# Shaping a minibinder against VirB1

A lysine stands out from a largely nonpolar helical patch on the target, VirB1, a peptidoglycan hydrolase involved in T-DNA transfer. The variants compared here belong to a 70-residue minibinder modelled against that patch.

Target sequence: MILTVAAFKMLALTCGPSVHVETLASVARAESSFNSLAIGDNTAGRSYAPASVEQAIQTANALIARGHSLDLGLMQINTKNLRGLRMSVADAFDACKSMAGGARVLVEGYRPAGSEDNQATLLRALSHYNTGNQQRGFTNGYVRRVQYAAQQVVPAIRLGGSPVVVTGPEGGEGAVIVQPPAPPPAPPSWDMYASARYRRDNGDVVAVQPQAQPQQSPQALTPAGSAGPAPVMLQAAPAGSPASGM

Starting binder: SMYSPDNEETLEELVAHFKEIMRLLGSSDEEEVLRRQMKYLEKFGKSIEERERFAAMTAEEKVEEIKRNE

Folding the sequences together gives this model.
Amino acid sequence: MILTVAAFKMLALTCGPSVHVETLASVARAESSFNSLAIGDNTAGRSYAPASVEQAIQTANALIARGHSLDLGLMQINTKNLRGLRMSVADAFDACKSMAGGARVLVEGYRPAGSEDNQATLLRALSHYNTGNQQRGFTNGYVRRVQYAAQQVVPAIRLGGSPVVVTGPEGGEGAVIVQPPAPPPAPPSWDMYASARYRRDNGDVVAVQPQAQPQQSPQALTPAGSAGPAPVMLQAAPAGSPASGM
Amino acid sequence: SMYSPDNEETLEELVAHFKEIMRLLGSSDEEEVLRRQMKYLEKFGKSIEERERFAAMTAEEKVEEIKRNE
Repeated sequence: MILTVAAFKMLALTCGPSVHVETLASVARAESSFNSLAIGDNTAGRSYAPASVEQAIQTANALIARGHSLDLGLMQINTKNLRGLRMSVADAFDACKSMAGGARVLVEGYRPAGSEDNQATLLRALSHYNTGNQQRGFTNGYVRRVQYAAQQVVPAIRLGGSPVVVTGPEGGEGAVIVQPPAPPPAPPSWDMYASARYRRDNGDVVAVQPQAQPQQSPQALTPAGSAGPAPVMLQAAPAGSPASGM
Repeated sequence: SMYSPDNEETLEELVAHFKEIMRLLGSSDEEEVLRRQMKYLEKFGKSIEERERFAAMTAEEKVEEIKRNE
């Protein structure tokens, strides 16, 4: 099920409050393209997009029984991390629980060091999220993929993900809407299941995305005490420079 | 595990909570309500503890905090 921007914000504020919404959105975009039912199979080198929670659980359990390493759900929680997060396979396909689990892993990897700025520390937490290692996510390209996802998703988070609007003389508003052939009425944005089904069935997708198929990563979940730092916003990097300023 | 194992029941609770916030703020604009919560947290949710405390509040408590601090 593909989440709308509004639904994602609601979940992030409620289920993953320890991490900034923009950071969670950048990771979820890079990992699953906001699909709460996504399955990445690191063993087979492919992905699955089940049509229902029941099918997602069934597919995941069958692959796990065959010894496959999987990334599950909205935040692509690796099957090796489920026990440490106290999550079931079913929990990994719950958008709220996936958000909470992903936030916990990010916080555990967020380890300020000396005079390092918050952005550098966050990028190392992203590397840890993907690889269990604070350096390998730079060399395998994961951190860059999340930064690229941030450039695409952070404006939508800040502006509310408004559709392209075409200004017309009708009604006198300053809005312009470019309308393809009319699909059925969209469900409310807070209805994440109906919204995901609507998008799948009507072909109204965001522009073709790079695959969010991360290389197999052992996400090390350490129960080391999390002196939880302040939530840090991932800055969309302009031209390869992590500028300060939030 | 929780008493209610299904994802649908958890989502219903989250949706109901958000609808109550909207009702108490007197707004039908989802993005406005989300923006007001995010703005509150930018000022008053600077630590993980503060953000977790806000997330655990009832809809009434959240609305009171937002209105009091706008």

All structures and binding effects below are computed estimates that experiments would have to confirm.

In the starting model, that lysine, target K9, forms a salt bridge with E31 on binder helix 2. Binder helix 1 lies against target M10, L11, T14 and C96, while helix 3 reaches target P17 and S18. Each mutant is built on, and compared with, the best design so far, called the current lead.

## The N-terminal loop and helix 1

Mutant 1 carries S1N/E8P/L11H. Binder loop residues S1 and E8 make no stable target contact, and binder L11, in helix 1, only grazes the target's own L11. Should this be considered a gain-of-binding variant?

Prediction: Yes, it gains binding and becomes the current lead. None of the new residues holds a target contact, but the pose shifts and binder N7 stops resting on target D94. The contacts do not explain the gain, and no single substitution can take the credit.

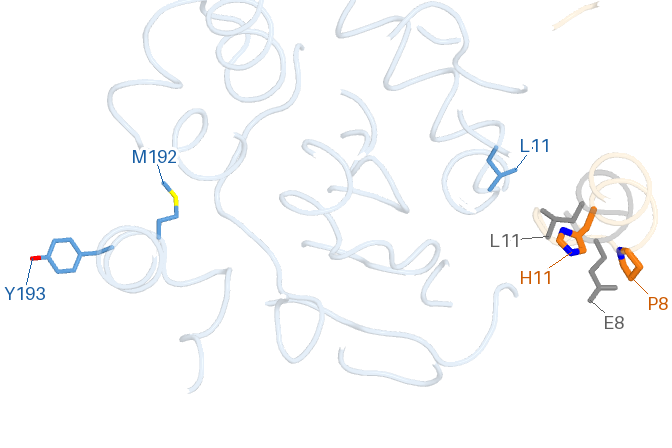
Binder L11H and E8P are shown with target L11, M192 and Y193, with old side chains in gray, new ones in orange and target residues in blue. Here and below, any dashes link polar atoms that lie close in one sampled model; the text follows the consensus of the predictions, so the two can differ.

Mutant 2 carries L14F/E42L/S47E. Binder L14, in helix 1, touches target T14 and C96; E42, in helix 2, has no regular target partner; and loop residue S47 brushes target residues G228 to P231. Which label fits: beneficial, detrimental or neutral?

Prediction: Strongly detrimental. No reliable binding pose emerges. Phenylalanine may be too bulky for the leucine's space, although either accompanying substitution could also be responsible.

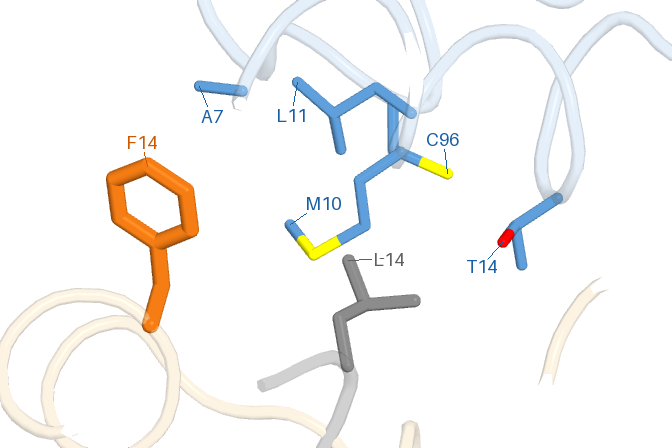
Binder L14F is overlaid on the earlier pose beside target M10, L11, T14 and C96.

## Helix 2 and the N-terminal loop

Mutant 3 carries E42G alone, replacing a helix 2 glutamate that has no lasting target contact. What is the expected effect on binding?

Prediction: Expected to diminish binding greatly. The binder adopts a different pose, with G42 also making no stable contact. The cause may be indirect, perhaps because glutamate helps stabilize the binder's own helix.

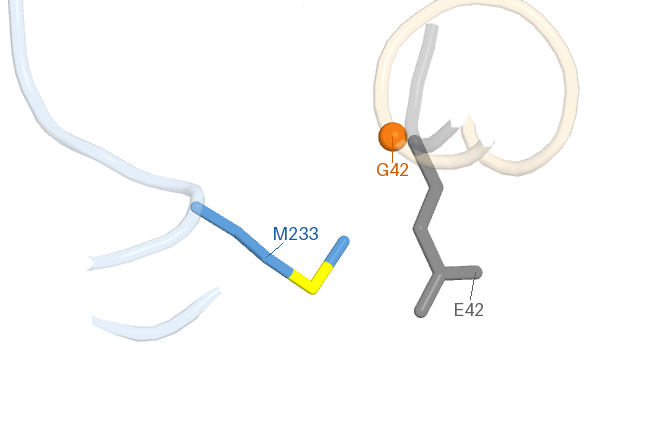
Binder E42G appears near target M233, with the old binder overlaid on the new pose.

Mutant 4 carries P5K/E31T/A55F. Binder loop residue P5 has no firm target contact, E31 pairs with target K9 and touches G160, and binder A55, in helix 3, rests on target P17. Is this a gain-of-binding variant?

Prediction: No, it loses binding heavily. The binder cannot be placed with confidence. Threonine cannot supply the salt bridge and phenylalanine may crowd target P17, but the three effects cannot be separated.

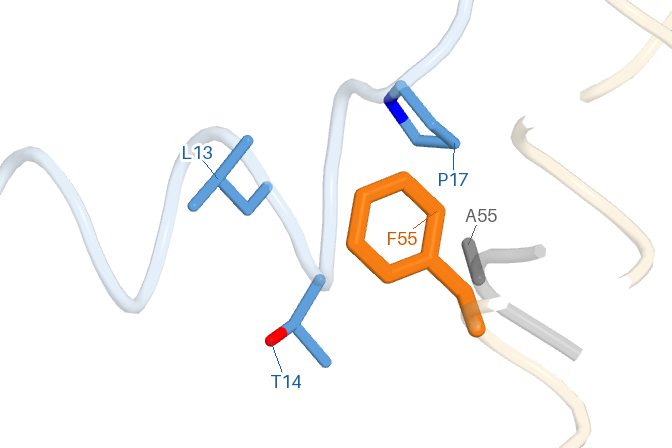
Binder A55F is shown with target L13, T14 and P17.

Mutant 5 carries P5W, changing only that loop proline, which does not steadily engage the target. Is it beneficial, detrimental or neutral?

Prediction: Strongly detrimental. The model finds no convincing complex, and no lost P5 contact accounts for this. Proline restricts the backbone, so replacing it may loosen a useful loop shape.

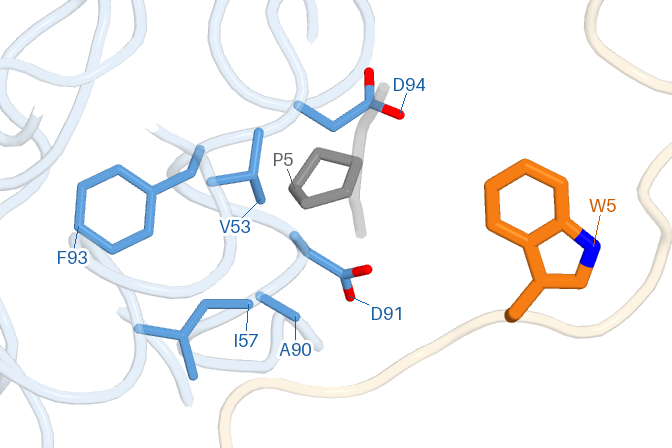
Binder P5W is overlaid on the earlier pose near target V53, I57, F93 and D94.

Mutant 6 carries D6R/E31I/K46R. In the binder's loops, D6 has no stable target partner and K46 skims target A230 and P231. Binder E31 meets target K9 and G160. How is binding expected to respond?

Prediction: Expected to fall sharply. The pose becomes uncertain. Losing the charge pair with target K9 is again a plausible cause, though the two arginines may contribute.

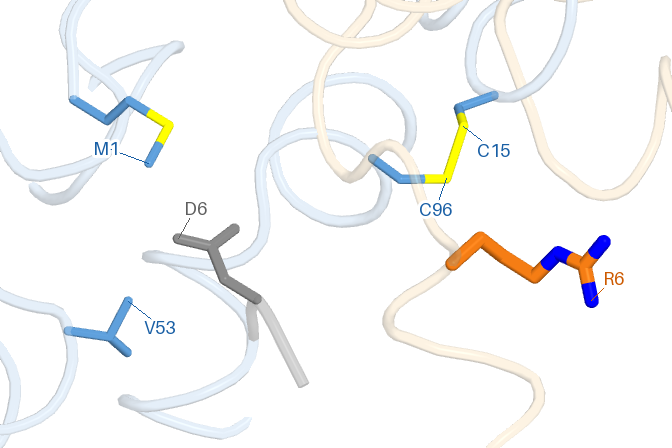
Binder D6R is overlaid on the earlier pose with target M1, C15, V53 and C96.

Mutant 7 carries E9P, replacing a binder loop glutamate with no persistent target contact. Does it count as a gain-of-binding variant?

Prediction: Yes, it gains binding, and E9P joins the current lead. The pose shifts, and binder P9 settles against target C96. Proline probably offers a small nonpolar surface while stiffening the approach to helix 1.

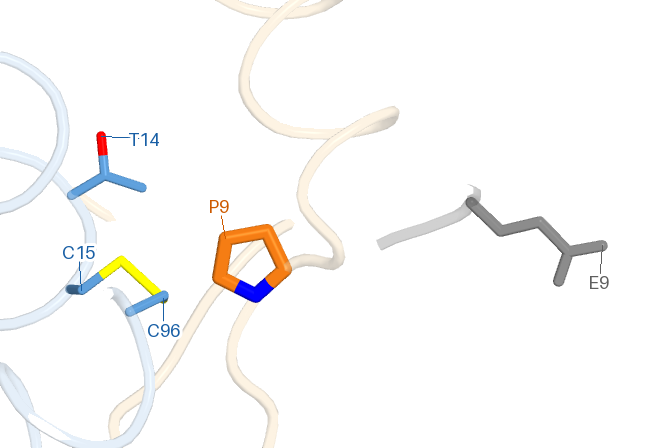
Binder E9P appears with target T14, C15 and C96, with the old binder overlaid on the new pose.

## In and around helices 2 and 3

Mutant 8 carries R51W. Binder R51, in helix 3, lies against target P17 and hydrogen-bonds to its backbone. Which label applies: beneficial, detrimental or neutral?

Prediction: Strongly detrimental. No dependable pose remains. Arginine's long, flexible side chain can reach a backbone carbonyl, an arrangement that the rigid tryptophan ring probably cannot reproduce.

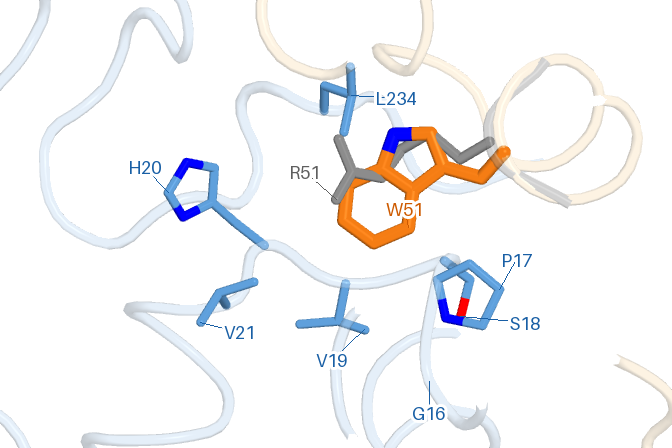
Binder R51W is overlaid on the earlier pose beside target G16, P17, S18 and V19.

Mutant 9 carries L34D. Binder L34, in helix 2, nestles among target A6, K9 and M10. What effect on binding is expected?

Prediction: Expected to diminish binding greatly. The complex is no longer modelled with confidence. Aspartate likely removes nonpolar packing and puts a charge where it would be costly to bury.

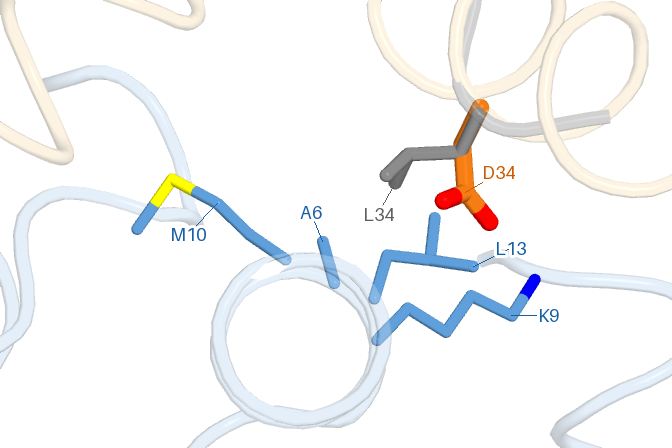
Binder L34D is overlaid on the earlier pose among target A6, K9, M10 and L13.

Mutant 10 carries P9M/E30V/E42W. Binder loop residue P9 touches target C96. In binder helix 2, E30 grazes target A6 and E42 has no stable target contact. Should this be considered a gain-of-binding variant?

Prediction: No, it loses binding. In a different pose, binder M9 only brushes target Q151 and M246, binder V30 meets target A156, L159 and G160, and binder W42 stays unengaged. The added nonpolar surface may favor a poorer placement, but no substitution is isolated as the cause.

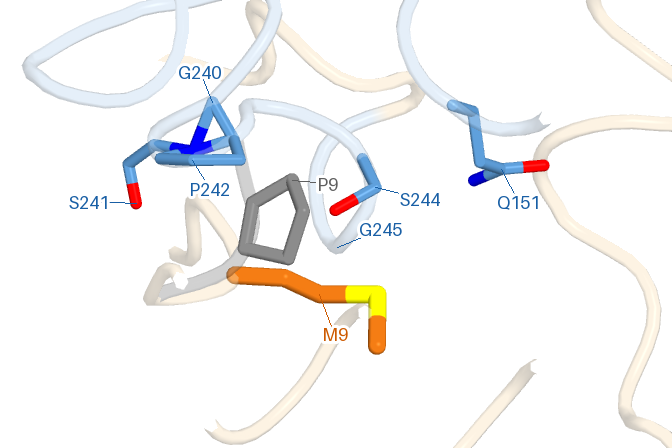
Binder P9M appears near target Q151, S241 and P242, with the old binder overlaid on the new pose.

Mutant 11 carries E49Y, at a helix 3 position without a regular target partner. Is it beneficial, detrimental or neutral?

Prediction: Strongly detrimental. No trustworthy pose is found, and the contacts do not explain why. Glutamate near the start of a helix often stabilizes it, which may matter here.

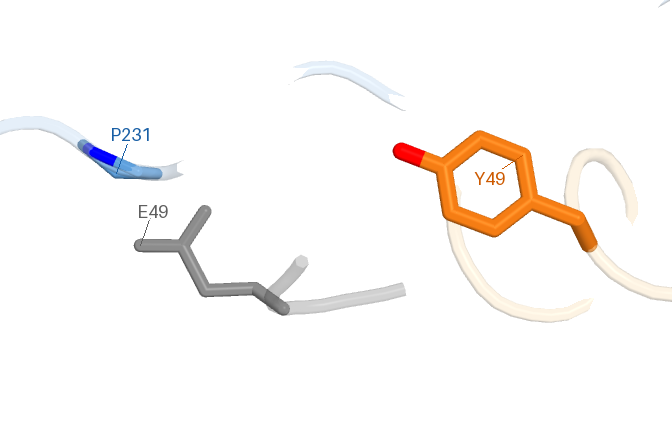
Binder E49Y is overlaid on the earlier pose near target P231.

Mutant 12 carries S47V. Binder S47 sits in the loop just before helix 3 and has no lasting target contact in the current lead. What is the expected effect?

Prediction: Expected to weaken binding severely. The binder's placement becomes unreliable. Serine may cap helix 3 through its hydroxyl, a structural role that valine could not fill.

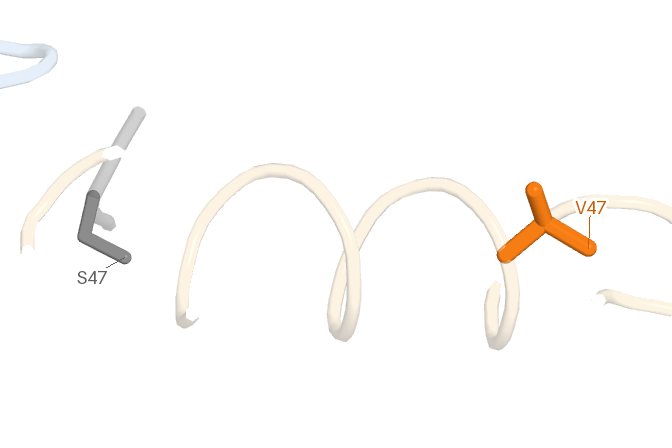
Binder S47V is overlaid on the earlier pose, with no target residue close enough to draw.

Mutant 13 carries L34E, again replacing the helix 2 leucine that contacts target A6, K9 and M10. Is this a gain-of-binding variant?

Prediction: No, it loses binding heavily. As with aspartate, no convincing pose emerges. Neither the longer side chain nor the nearby target lysine compensates, suggesting that this spot needs nonpolar packing.

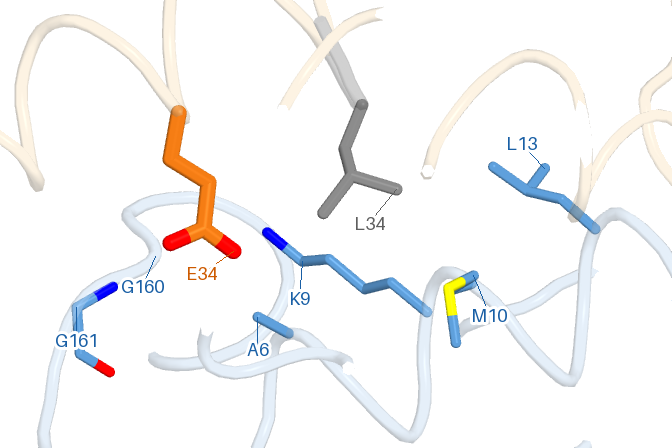
Binder L34E is overlaid on the earlier pose with target A6, K9, M10 and L13.

Mutant 14 carries E31S alone. Binder E31, in helix 2, forms the salt bridge to target K9 and lies against G160. Choose one label: beneficial, detrimental or neutral?

Prediction: Strongly detrimental. The model yields no reliable complex. Serine is short and uncharged, so the missing salt bridge is the likely cause, consistent with the mutants containing E31T and E31I.

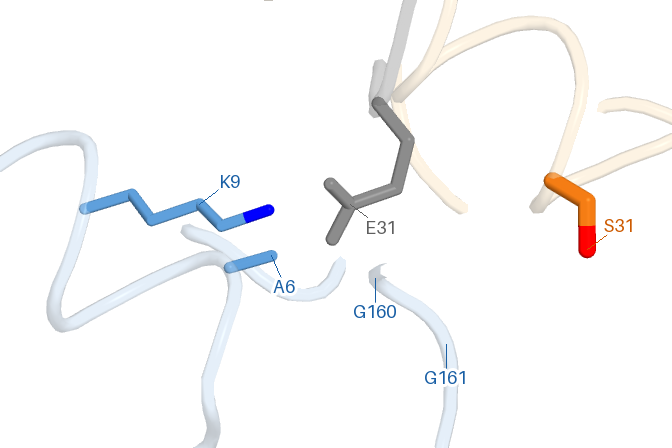
Binder E31S is overlaid on the earlier pose beside target A6, K9, G160 and G161.

## The contact face of helix 1

Mutant 15 carries L14V. In the current lead, binder L14 rests against target T14. What is the expected effect on binding?

Prediction: Expected to enhance binding, so L14V joins the current lead. The pose shifts, and binder V14 contacts target M10, L11, T14 and C96. Elsewhere, binder M2 now touches target T14, binder D6 forms a salt bridge with target R104, and the backbone of binder P8 hydrogen-bonds to target K97. The smaller side chain may let helix 1 and the preceding loop sit closer.

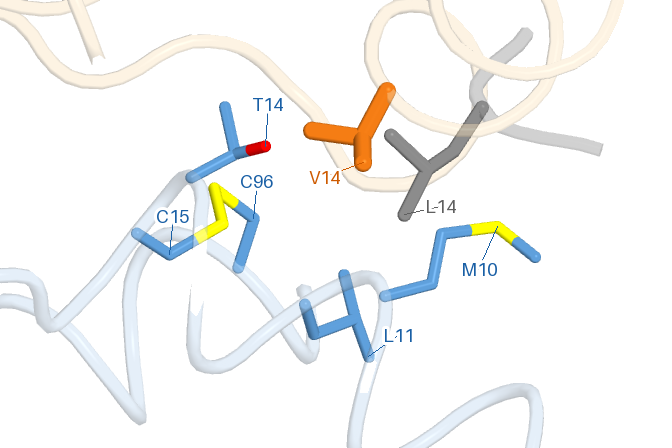
Binder L14V is shown with target M10, L11, T14, C15 and C96.

## What VirB1 wants from a binder

The best design overall carries S1N/E8P/E9P/L11H/L14V. It is predicted to bind far better than the start, with a confidently modelled interface.

Final binder: NMYSPDNPPTHEEVVAHFKEIMRLLGSSDEEEVLRRQMKYLEKFGKSIEERERFAAMTAEEKVEEIKRNE

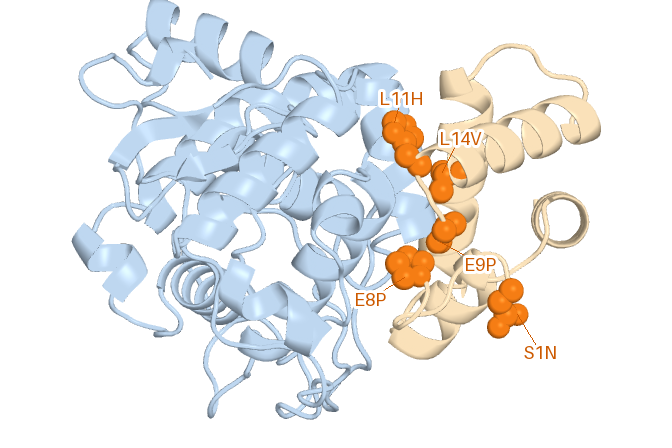
The whole final complex shows the target in pale blue and the binder in pale orange, with side chains that differ from the start as orange spheres.

The predictions favor a nonpolar center with polar anchors at its edges. At the center, binder position 34 suits a leucine against target A6, K9 and M10, and binder position 14 suits a compact valine. Binder F18 covers target M10, binder Q37 and M38 cover target L13, and binder A55 meets target T14 and P17, though none of these four is varied alone.

At the edges, the models favor glutamate at binder position 31 for target K9, and arginine at binder position 51 for the backbone of target P17. The binder's N-terminal loop does best with prolines at 5 and 9, the latter against target C96, and its D6 ends up paired with target R104.

The predictions argue against acidic residues at binder position 34, uncharged ones at 31, tryptophan at 51 and, less certainly, extra bulk at 14. They also favor keeping binder P5, E42, S47 and E49: each lacks a stable target contact, yet a single substitution at any of them sharply lowers predicted binding.